The target is a transglutaminase domain-containing protein from Alteromonadaceae.

Target sequence: MPSQSSLAETPFFNFSHPSIQILLAKLDAETQLGKVLQAYKLIRDGISYNPYTFSEGEEALKASYASSHDSAYCIPKSALMVAVCRALGIPAKMGFADVKNHLSSPKLLAWLKTDLFVMHGYAQLYIDDKWVKCTPVFNKALCDKMGIKPLEFDGTQDSIFHPFTADGQAHMQYVTDHGTFDEMPVEMIFEASRKTYPHIDLLDKSILKQHQGGLEADLS

Starting minibinder sequence: MTEEDYKKLQEAYKFYWELMDKYDEYYYNAKKSGASKEIIKYYFDQFAKYHYIAKFIRRLMREYELSQ

Co-folded model of the target and the binder:
């Protein structure tokens, strides 16, 4: 049985925030699983993926960042899924992995100077007596521009292998799984980023200003 | 939409974002202090109004950004 800490409201899984309460109010399915699947779709597709929002620092790690803004990246979008599920009474944890074959653009790769994406965020949910992973991260509009299918989730098995190509022959590769956490591991995230991307001032907001349209605009 | 229109939308977005933030703070403080349900609901409704306005403005801004 999951611990009570995987149901707790925390500063980063802050489901009392009114923008999250607005999202929760939209969940009208007849079953708890139905509400989870509604939340997955609303988060995946209702919040545009913009990796340059990483430059907004610790605030951009909060679930309420994703629910308040029109765009966010994998960590706050997954945190929002965790927060919503906890508010529904579903044990949930934040997960992290280093990945390759991540959805990207030439501009994003030039900024990072590597194809290794450290601390990619996912949500882990306790459904029907087992833990399943999901990544409500890459929105349909972005996937359409890349000619790939959005990642589906039905609550019965892990859904973390986002297709990298239209035919699904290549998908996101999990290089290192750092496991799951009951609270956001803020210092671990920033330490990993500084180590992997030492040329980037991670709090320099000018990169977001130059890339306000995010990955979708990069691909236009 | 013109670049001048986009700048006006940026200013409007900042204005409504700040209002949204203000009513988030009022809502939080009202709940913490045990204010009446009517006061808490009023702050929530004000937050929700400015939240929707800010998101609408941001979507208009995004349309311009994607056309660049």
């Amino acid at each position: 049985m999951p611990s009570q800490s995987s149901l707790a409201e925390t500063p980063f899984f802050n489901f009392s925030h009114p923008s999250i309460q607005i999202l929760l109010a939209k969940l009208d399915a007849e079953t708890q699983l139905g509400k989870v699947l509604q939340a997955y779709k609303l988060i995946r597709d209702g919040i545009s993926y913009n990796p340059y929002t990483f430059s907004e620092g610790e605030e951009a790690l909060k679930a309420s960042y994703a629910s308040s803004h029109d765009s966010a990246y994998c960590i706050p979008k997954s945190a929002l899924m965790v927060a919503v599920c906890r508010a529904l009474g579903i044990p949930a944890k934040m997960g992290f992995a280093d990945v390759k074959n991540h959805l990207s653009s030439p501009k994003l790769l030039a900024w990072l100077k590597t194809d290794l994406f450290v601390m990619h965020g996912y949500a882990q949910l306790y459904i029907d007596d087992k833990w399943v992973k999901c990544t409500p991260v890459f929105n349909k509009a972005l996937c359409d521009k890349m000619g790939i299918k959005p990642l589906e989730f039905d609550g019965t098995q892990d859904s973390i292998f986002h297709p990298f190509t239209a035919d699904g022959q290549a998908h996101m590769q999990y290089v290192t799984d750092h496991g799951t956490f009951d609270e956001m591991p803020v210092e671990m995230i920033f330490e990993a980023s500084r180590k992997t991307y030492p040329h980037i001032d991670l709090l320099d907001k000018s990169i977001l200003k130059q890339h306000q349209g995010g990955l979708e605009a990069d691909l236009s | 939409m013109t670049e001048e229109d986009y700048k006006k939308l940026q200013e409007a977005y900042k204005f409504y974002w700040e209002l949204m933030d203000k009513y988030d703070e009022y809502y939080y403080n009202a709940k913490k202090s045990g204010a009446s349900k009517e006061i808490i609901k009023y702050y929530f409704d004000q937050f929700a109004k400015y939240h929707y306005i800010a998101k609408f403005i941001r979507r208009l801004m995004r349309e311009y950004e994607l056309s660049q």

All structures and binding outcomes described here are computed predictions, not measurements.

The first design changes binder Gln10 to Asn and Ala48 to Leu, and this variant loses much of its predicted affinity. In the parent sequence, Gln10 has no stable target contact, while Ala48, on helix 2, grazes target Ile22. The variant cannot be placed reliably on the target. Leucine may crowd Ile22, but the effects of the two edits are not separated.

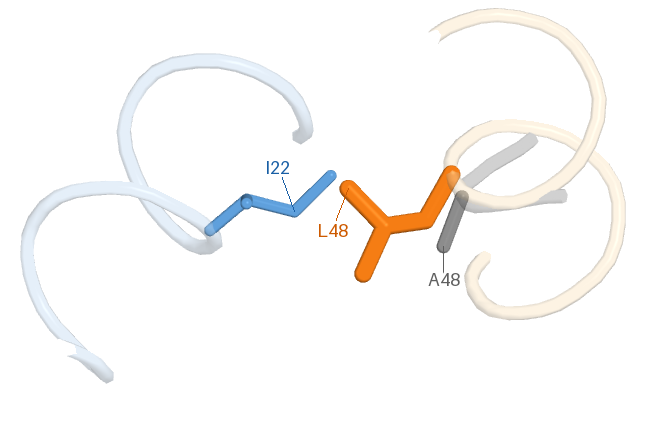
Ala48 to Leu near target Ile22, overlaid on the parent pose, with the old side chain gray, the new one orange and the target residue blue. Here and below, any dashes link polar atoms that lie close in one sampled model; some don't hold up in repeat predictions, and the text doesn't count them.

The modelled effect of Arg62 to Lys on binding is strongly detrimental. From helix 2, the arginine hydrogen-bonds to target Ser48 and the Gly213 backbone and forms a salt bridge with Glu216. With lysine, no dependable binding mode emerges. Since the charge is preserved, the reach and branched hydrogen-bond donors of arginine probably matter.

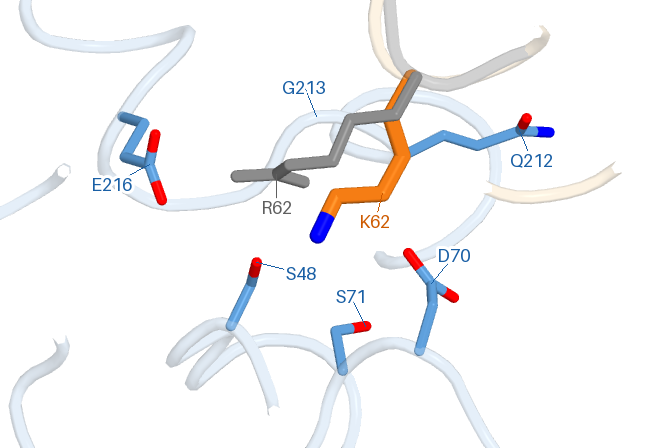
Arg62 to Lys, overlaid on the parent pose, with target Ser48, Gly213 and Glu216.

The binder with His51 to Arg and Tyr52 to Gly is predicted to underperform the parent sequence by a wide margin. His51 rests against target Ile22, and Tyr52 brushes target Ile22 and Lys26. The variant's placement is uncertain. Arginine may fit poorly beside the nonpolar Ile22, or glycine may destabilize helix 2.

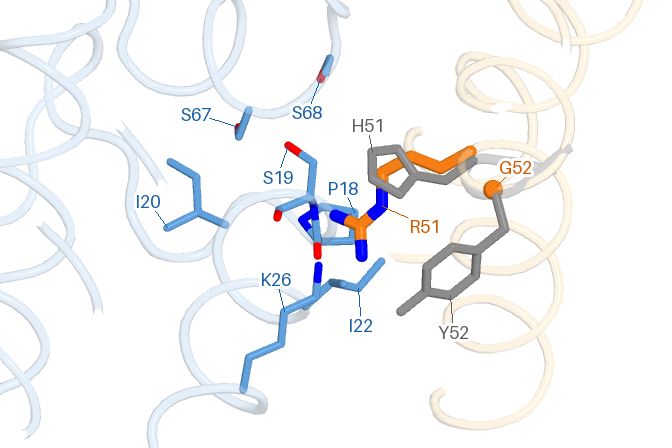
His51 to Arg and Tyr52 to Gly, overlaid on the parent pose, with target Ile22, Lys26 and Ser67.

The Tyr13 to Phe variant suffers a large loss of predicted affinity. The edit removes only a hydroxyl from a helix 1 residue with no persistent target contact, yet the complex is no longer well defined. The contacts do not explain this result.

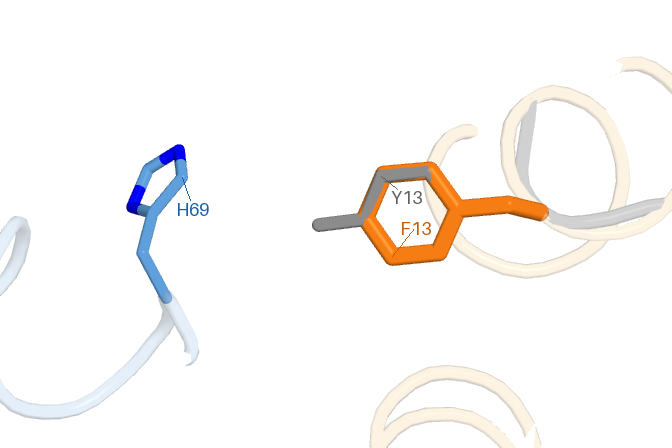
Tyr13 to Phe, overlaid on the parent pose, with target His69.

The computed effect of Lys55 to Glu is severely detrimental. Lys55, on helix 2, donates a hydrogen bond to the backbone of target Ser67, whereas the variant finds no convincing orientation. Glutamate cannot donate that bond and may be repelled by nearby target Asp70.

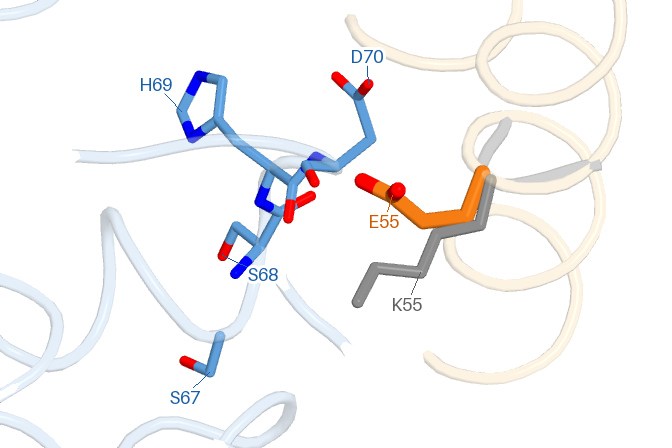
Lys55 to Glu, overlaid on the parent pose, with target Ser67 through Asp70.

The binder with Lys22 to Ala and Asp24 to Gly is predicted to outbind the parent sequence by far. Both sites lie on helix 1, and binder position 22 has no lasting target contact before or after. Asp24 hydrogen-bonds to target His17 and lies against His17 and Pro18, whereas glycine only skims Pro18. Elsewhere, binder Trp17 gains a hydrogen bond to the target Ser68 backbone. Removing the aspartate may let the helix settle more favorably, although neither edit is tested alone. Both are carried forward into the parent sequence.

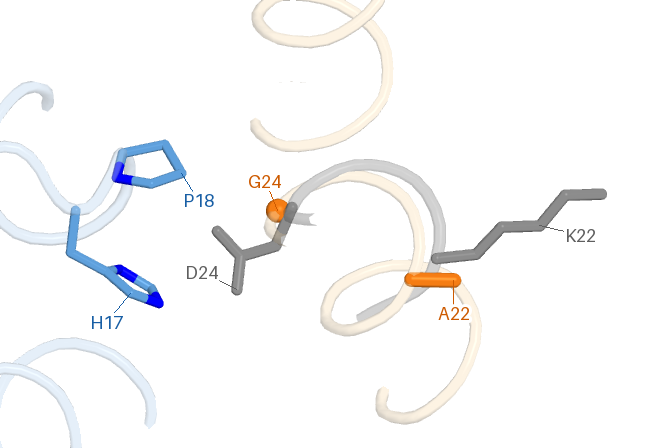
Asp24 to Gly and Lys22 to Ala, with target His17 and Pro18.

The variant with Tyr28 to Lys and Phe47 to Tyr loses predicted affinity sharply. Tyr28, on helix 1, leans on target Ser16 and His17 and hydrogen-bonds to the His17 backbone, while lysine makes only glancing contact with His17 and Pro18. On helix 2, Tyr47 retains the phenylalanine's contacts with target Pro18, Ser19 and Ile22 but loses His17. Binder Trp17 also trades its hydrogen bond to target Ser68 for simple packing. Poorer coverage of target His17, through either edit or both, is a plausible cause.

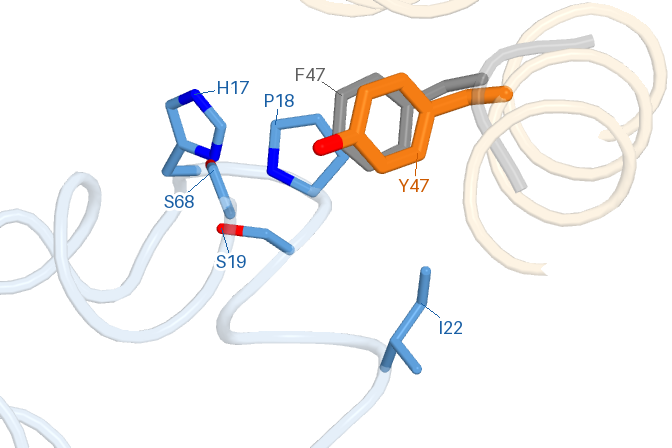
Phe47 to Tyr, with target His17, Pro18, Ser19 and Ile22.

The combined effect of Tyr52 to Thr and Arg62 to Ala on modelled binding is highly detrimental. Neither residue at position 52 engages the target steadily. Alanine gives up the arginine's bonds to target Ser48, Gly213 and Glu216, and a new hydrogen bond from binder His51 to the target Ser67 backbone does not compensate. Given the earlier lysine result, loss of Arg62 is the likelier cause.

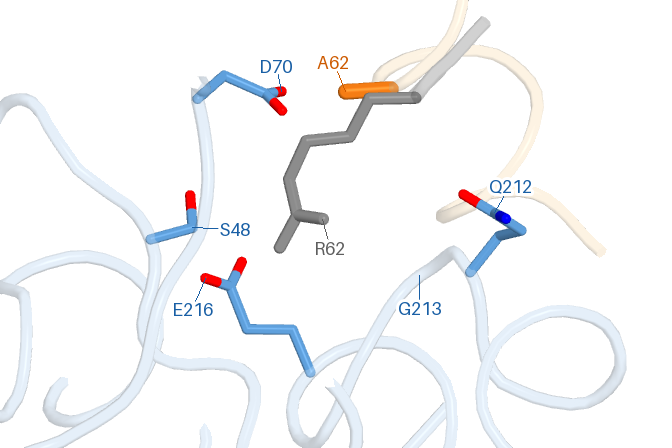
Arg62 to Ala, with target Ser48, Gly213 and Glu216.

The binder with Phe47 to Ala and Arg62 to Lys falls far short of the parent sequence in predicted binding. No reliable complex is obtained. Alanine removes the ring that covers target His17, Pro18, Ser19 and Ile22, but Lys62 is already damaging alone in the starting sequence, so the cost of Ala47 is unresolved.

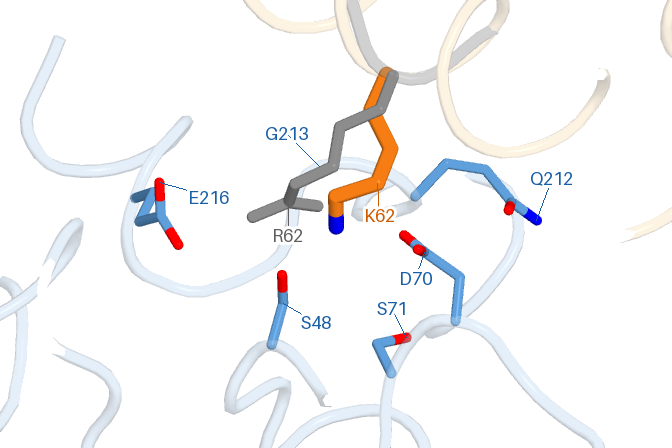
Arg62 to Lys, superimposed on the parent pose, with target Ser48, Asp70, Gly213 and Glu216.

The Lys55 to Met variant gains greatly in predicted affinity. In this parent sequence, the lysine hydrogen-bonds to the target His69 backbone, and methionine instead lies along target His69 and Asp70. Binder Ala48 also comes into contact with target Ile22, and binder His51 hydrogen-bonds to the target Ser67 backbone. Taken with the glutamate result, this suggests that the site prefers a flexible nonpolar chain to either charge, despite the nearby aspartate. Met55 joins the parent sequence.

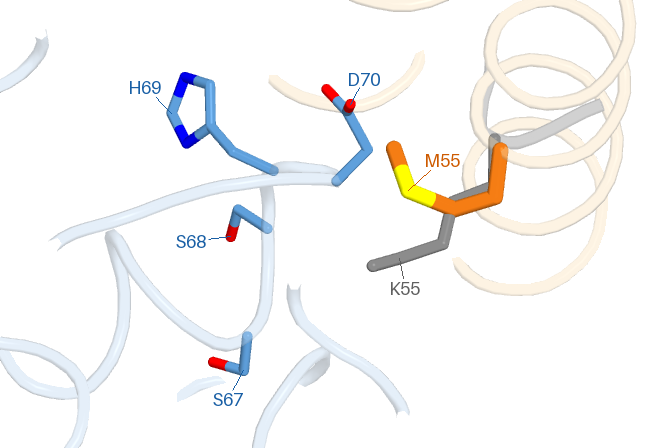
Lys55 to Met, with target Ser67, Ser68, His69 and Asp70.

The effect of Trp17 to Phe with Tyr28 to Leu on computed binding is favorable. Phe17 stays against target His69 but lacks the hydrogen bond to the Ser68 backbone. Leu28 likewise gives up the bond to the target His17 backbone, while extending its packing from Ser16 and His17 to Pro18. Binder Ala48 and His51 lose their packing against target Ile22, and His51 now meets target Ser68. Nonpolar fit may outweigh the lost hydrogen bonds, though neither edit can be credited alone. Both enter the parent sequence.

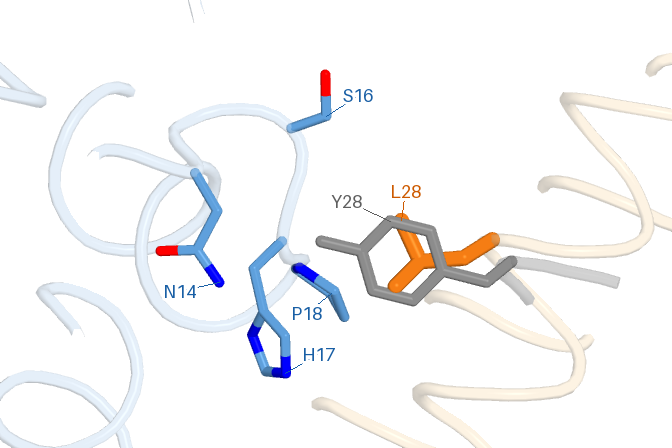
Tyr28 to Leu, with target Asn14, Ser16, His17 and Pro18.

The binder with Tyr27 to Phe and Glu65 to Asp roughly matches the parent sequence in predicted binding. Either ring at position 27, on helix 1, sits against target Pro18, so the hydroxyl appears dispensable. Near the end of helix 2, the shorter Asp65 retains contact with target Gln212 but not Gly213. Binder Arg58 gains a hydrogen bond to target Gln212, perhaps offsetting the lost contacts of binder Arg62 with target Gly213 and binder Phe44 with target Gln21. Neither edit is kept.

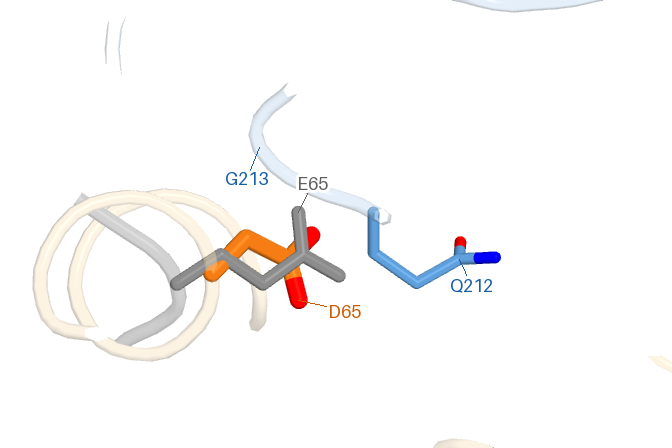
Glu65 to Asp, with target Gln212 and Gly213.

The variant with Phe47 to Met and Glu65 to Val shows a steep drop in predicted affinity, and its position on the target is unresolved. Methionine may not reproduce the ring's broad contact with target His17, Pro18, Ser19 and Ile22. Alternatively, the branched valine, less suited to helices, may disturb the contact with target Gln212 and Gly213.

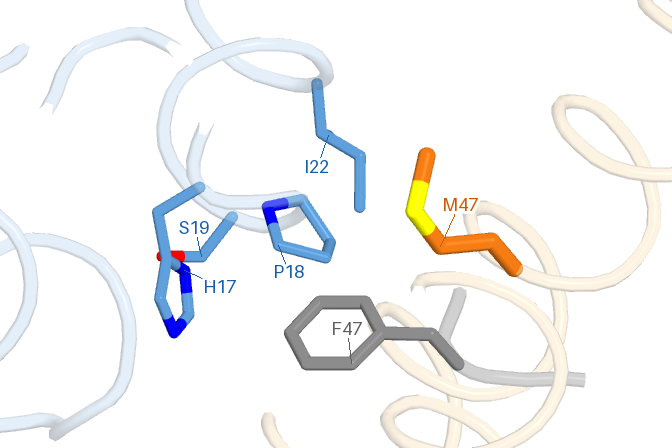
Phe47 to Met, with target His17, Pro18, Ser19 and Ile22.

The modelled effect of Leu28 to Ile with Glu65 to Asp is about neutral. Isoleucine keeps contact with target His17 and Pro18 but loses Ser16, and Asp65 again reaches only target Gln212. Binder Arg58 gains its hydrogen bond to Gln212, while binder Arg62 loses its bond to target Gly213 and binder His51 its packing with target Ser68. These conservative edits seem tolerated, but the parent sequence is unchanged.

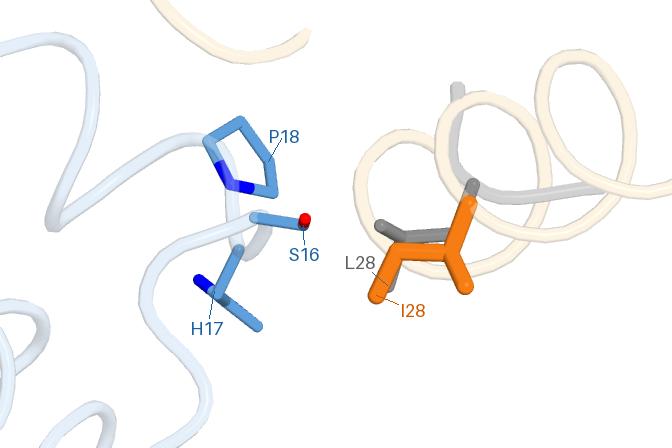
Leu28 to Ile, with target Ser16, His17 and Pro18.

The binder with Phe47 to Pro and Met55 to Tyr is expected to underperform the parent sequence severely. It has no trustworthy bound structure. Proline removes the ring facing target Pro18 and its neighbors and probably distorts helix 2, while tyrosine may be too bulky where methionine meets target His69 and Asp70. Either edit could be responsible.

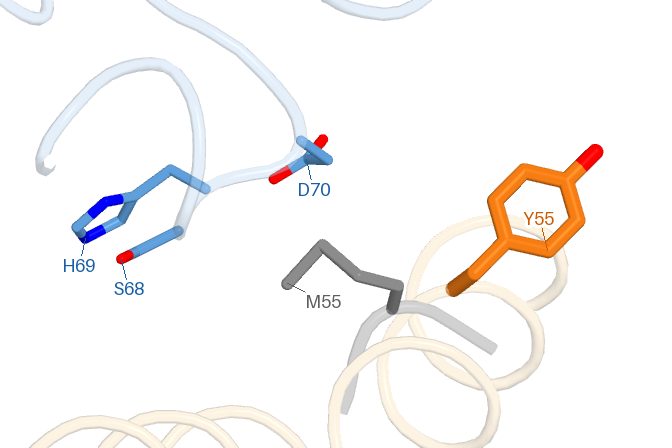
Met55 to Tyr, overlaid on the parent pose, with target Ser68, His69 and Asp70.

The best design overall carries Trp17 to Phe, Lys22 to Ala, Asp24 to Gly, Tyr28 to Leu and Lys55 to Met. It is predicted to bind far better than the starting sequence, with a confidently modelled interface.

Final sequence: MTEEDYKKLQEAYKFYFELMDAYGEYYLNAKKSGASKEIIKYYFDQFAKYHYIAMFIRRLMREYELSQ

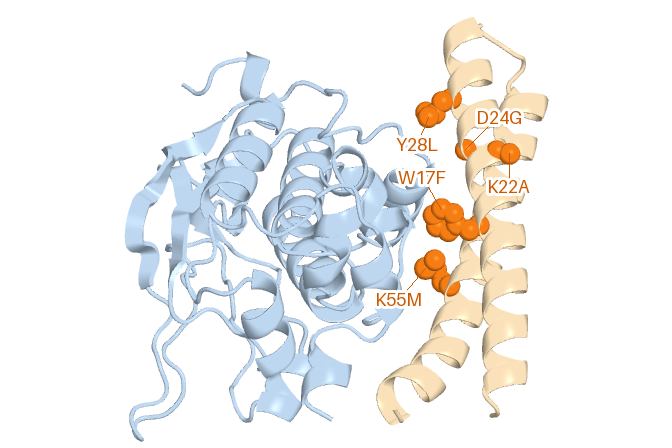
The final complex, with the target pale blue, the binder pale orange and the side chains that differ from the start as orange spheres.

The predictions favor a binder that covers the target surface from Ser16 to Ile22 with largely nonpolar side chains: aromatic rings at binder positions 27, 44 and 47, and leucine or isoleucine at 28. Gly24 is favored over aspartate, at least when paired with Ala22. Around target Ser67 to Asp70, the preferred arrangement has binder Phe17 and Met55 supplying packing, His51 hydrogen-bonding to the target backbone and Arg58 pairing with Asp70. Toward the target's C-terminus, it has binder Arg62 bridging to target Glu216, glutamate or aspartate at binder position 65 against target Gln212, and binder Leu66 against target Glu216 and Ala217.

Single edits argue against lysine at binder position 62, glutamate at 55 and, for unclear reasons, phenylalanine at 13. Replacing Phe47 also looks risky, since every design that does so is predicted to bind much worse, although each carries a second edit.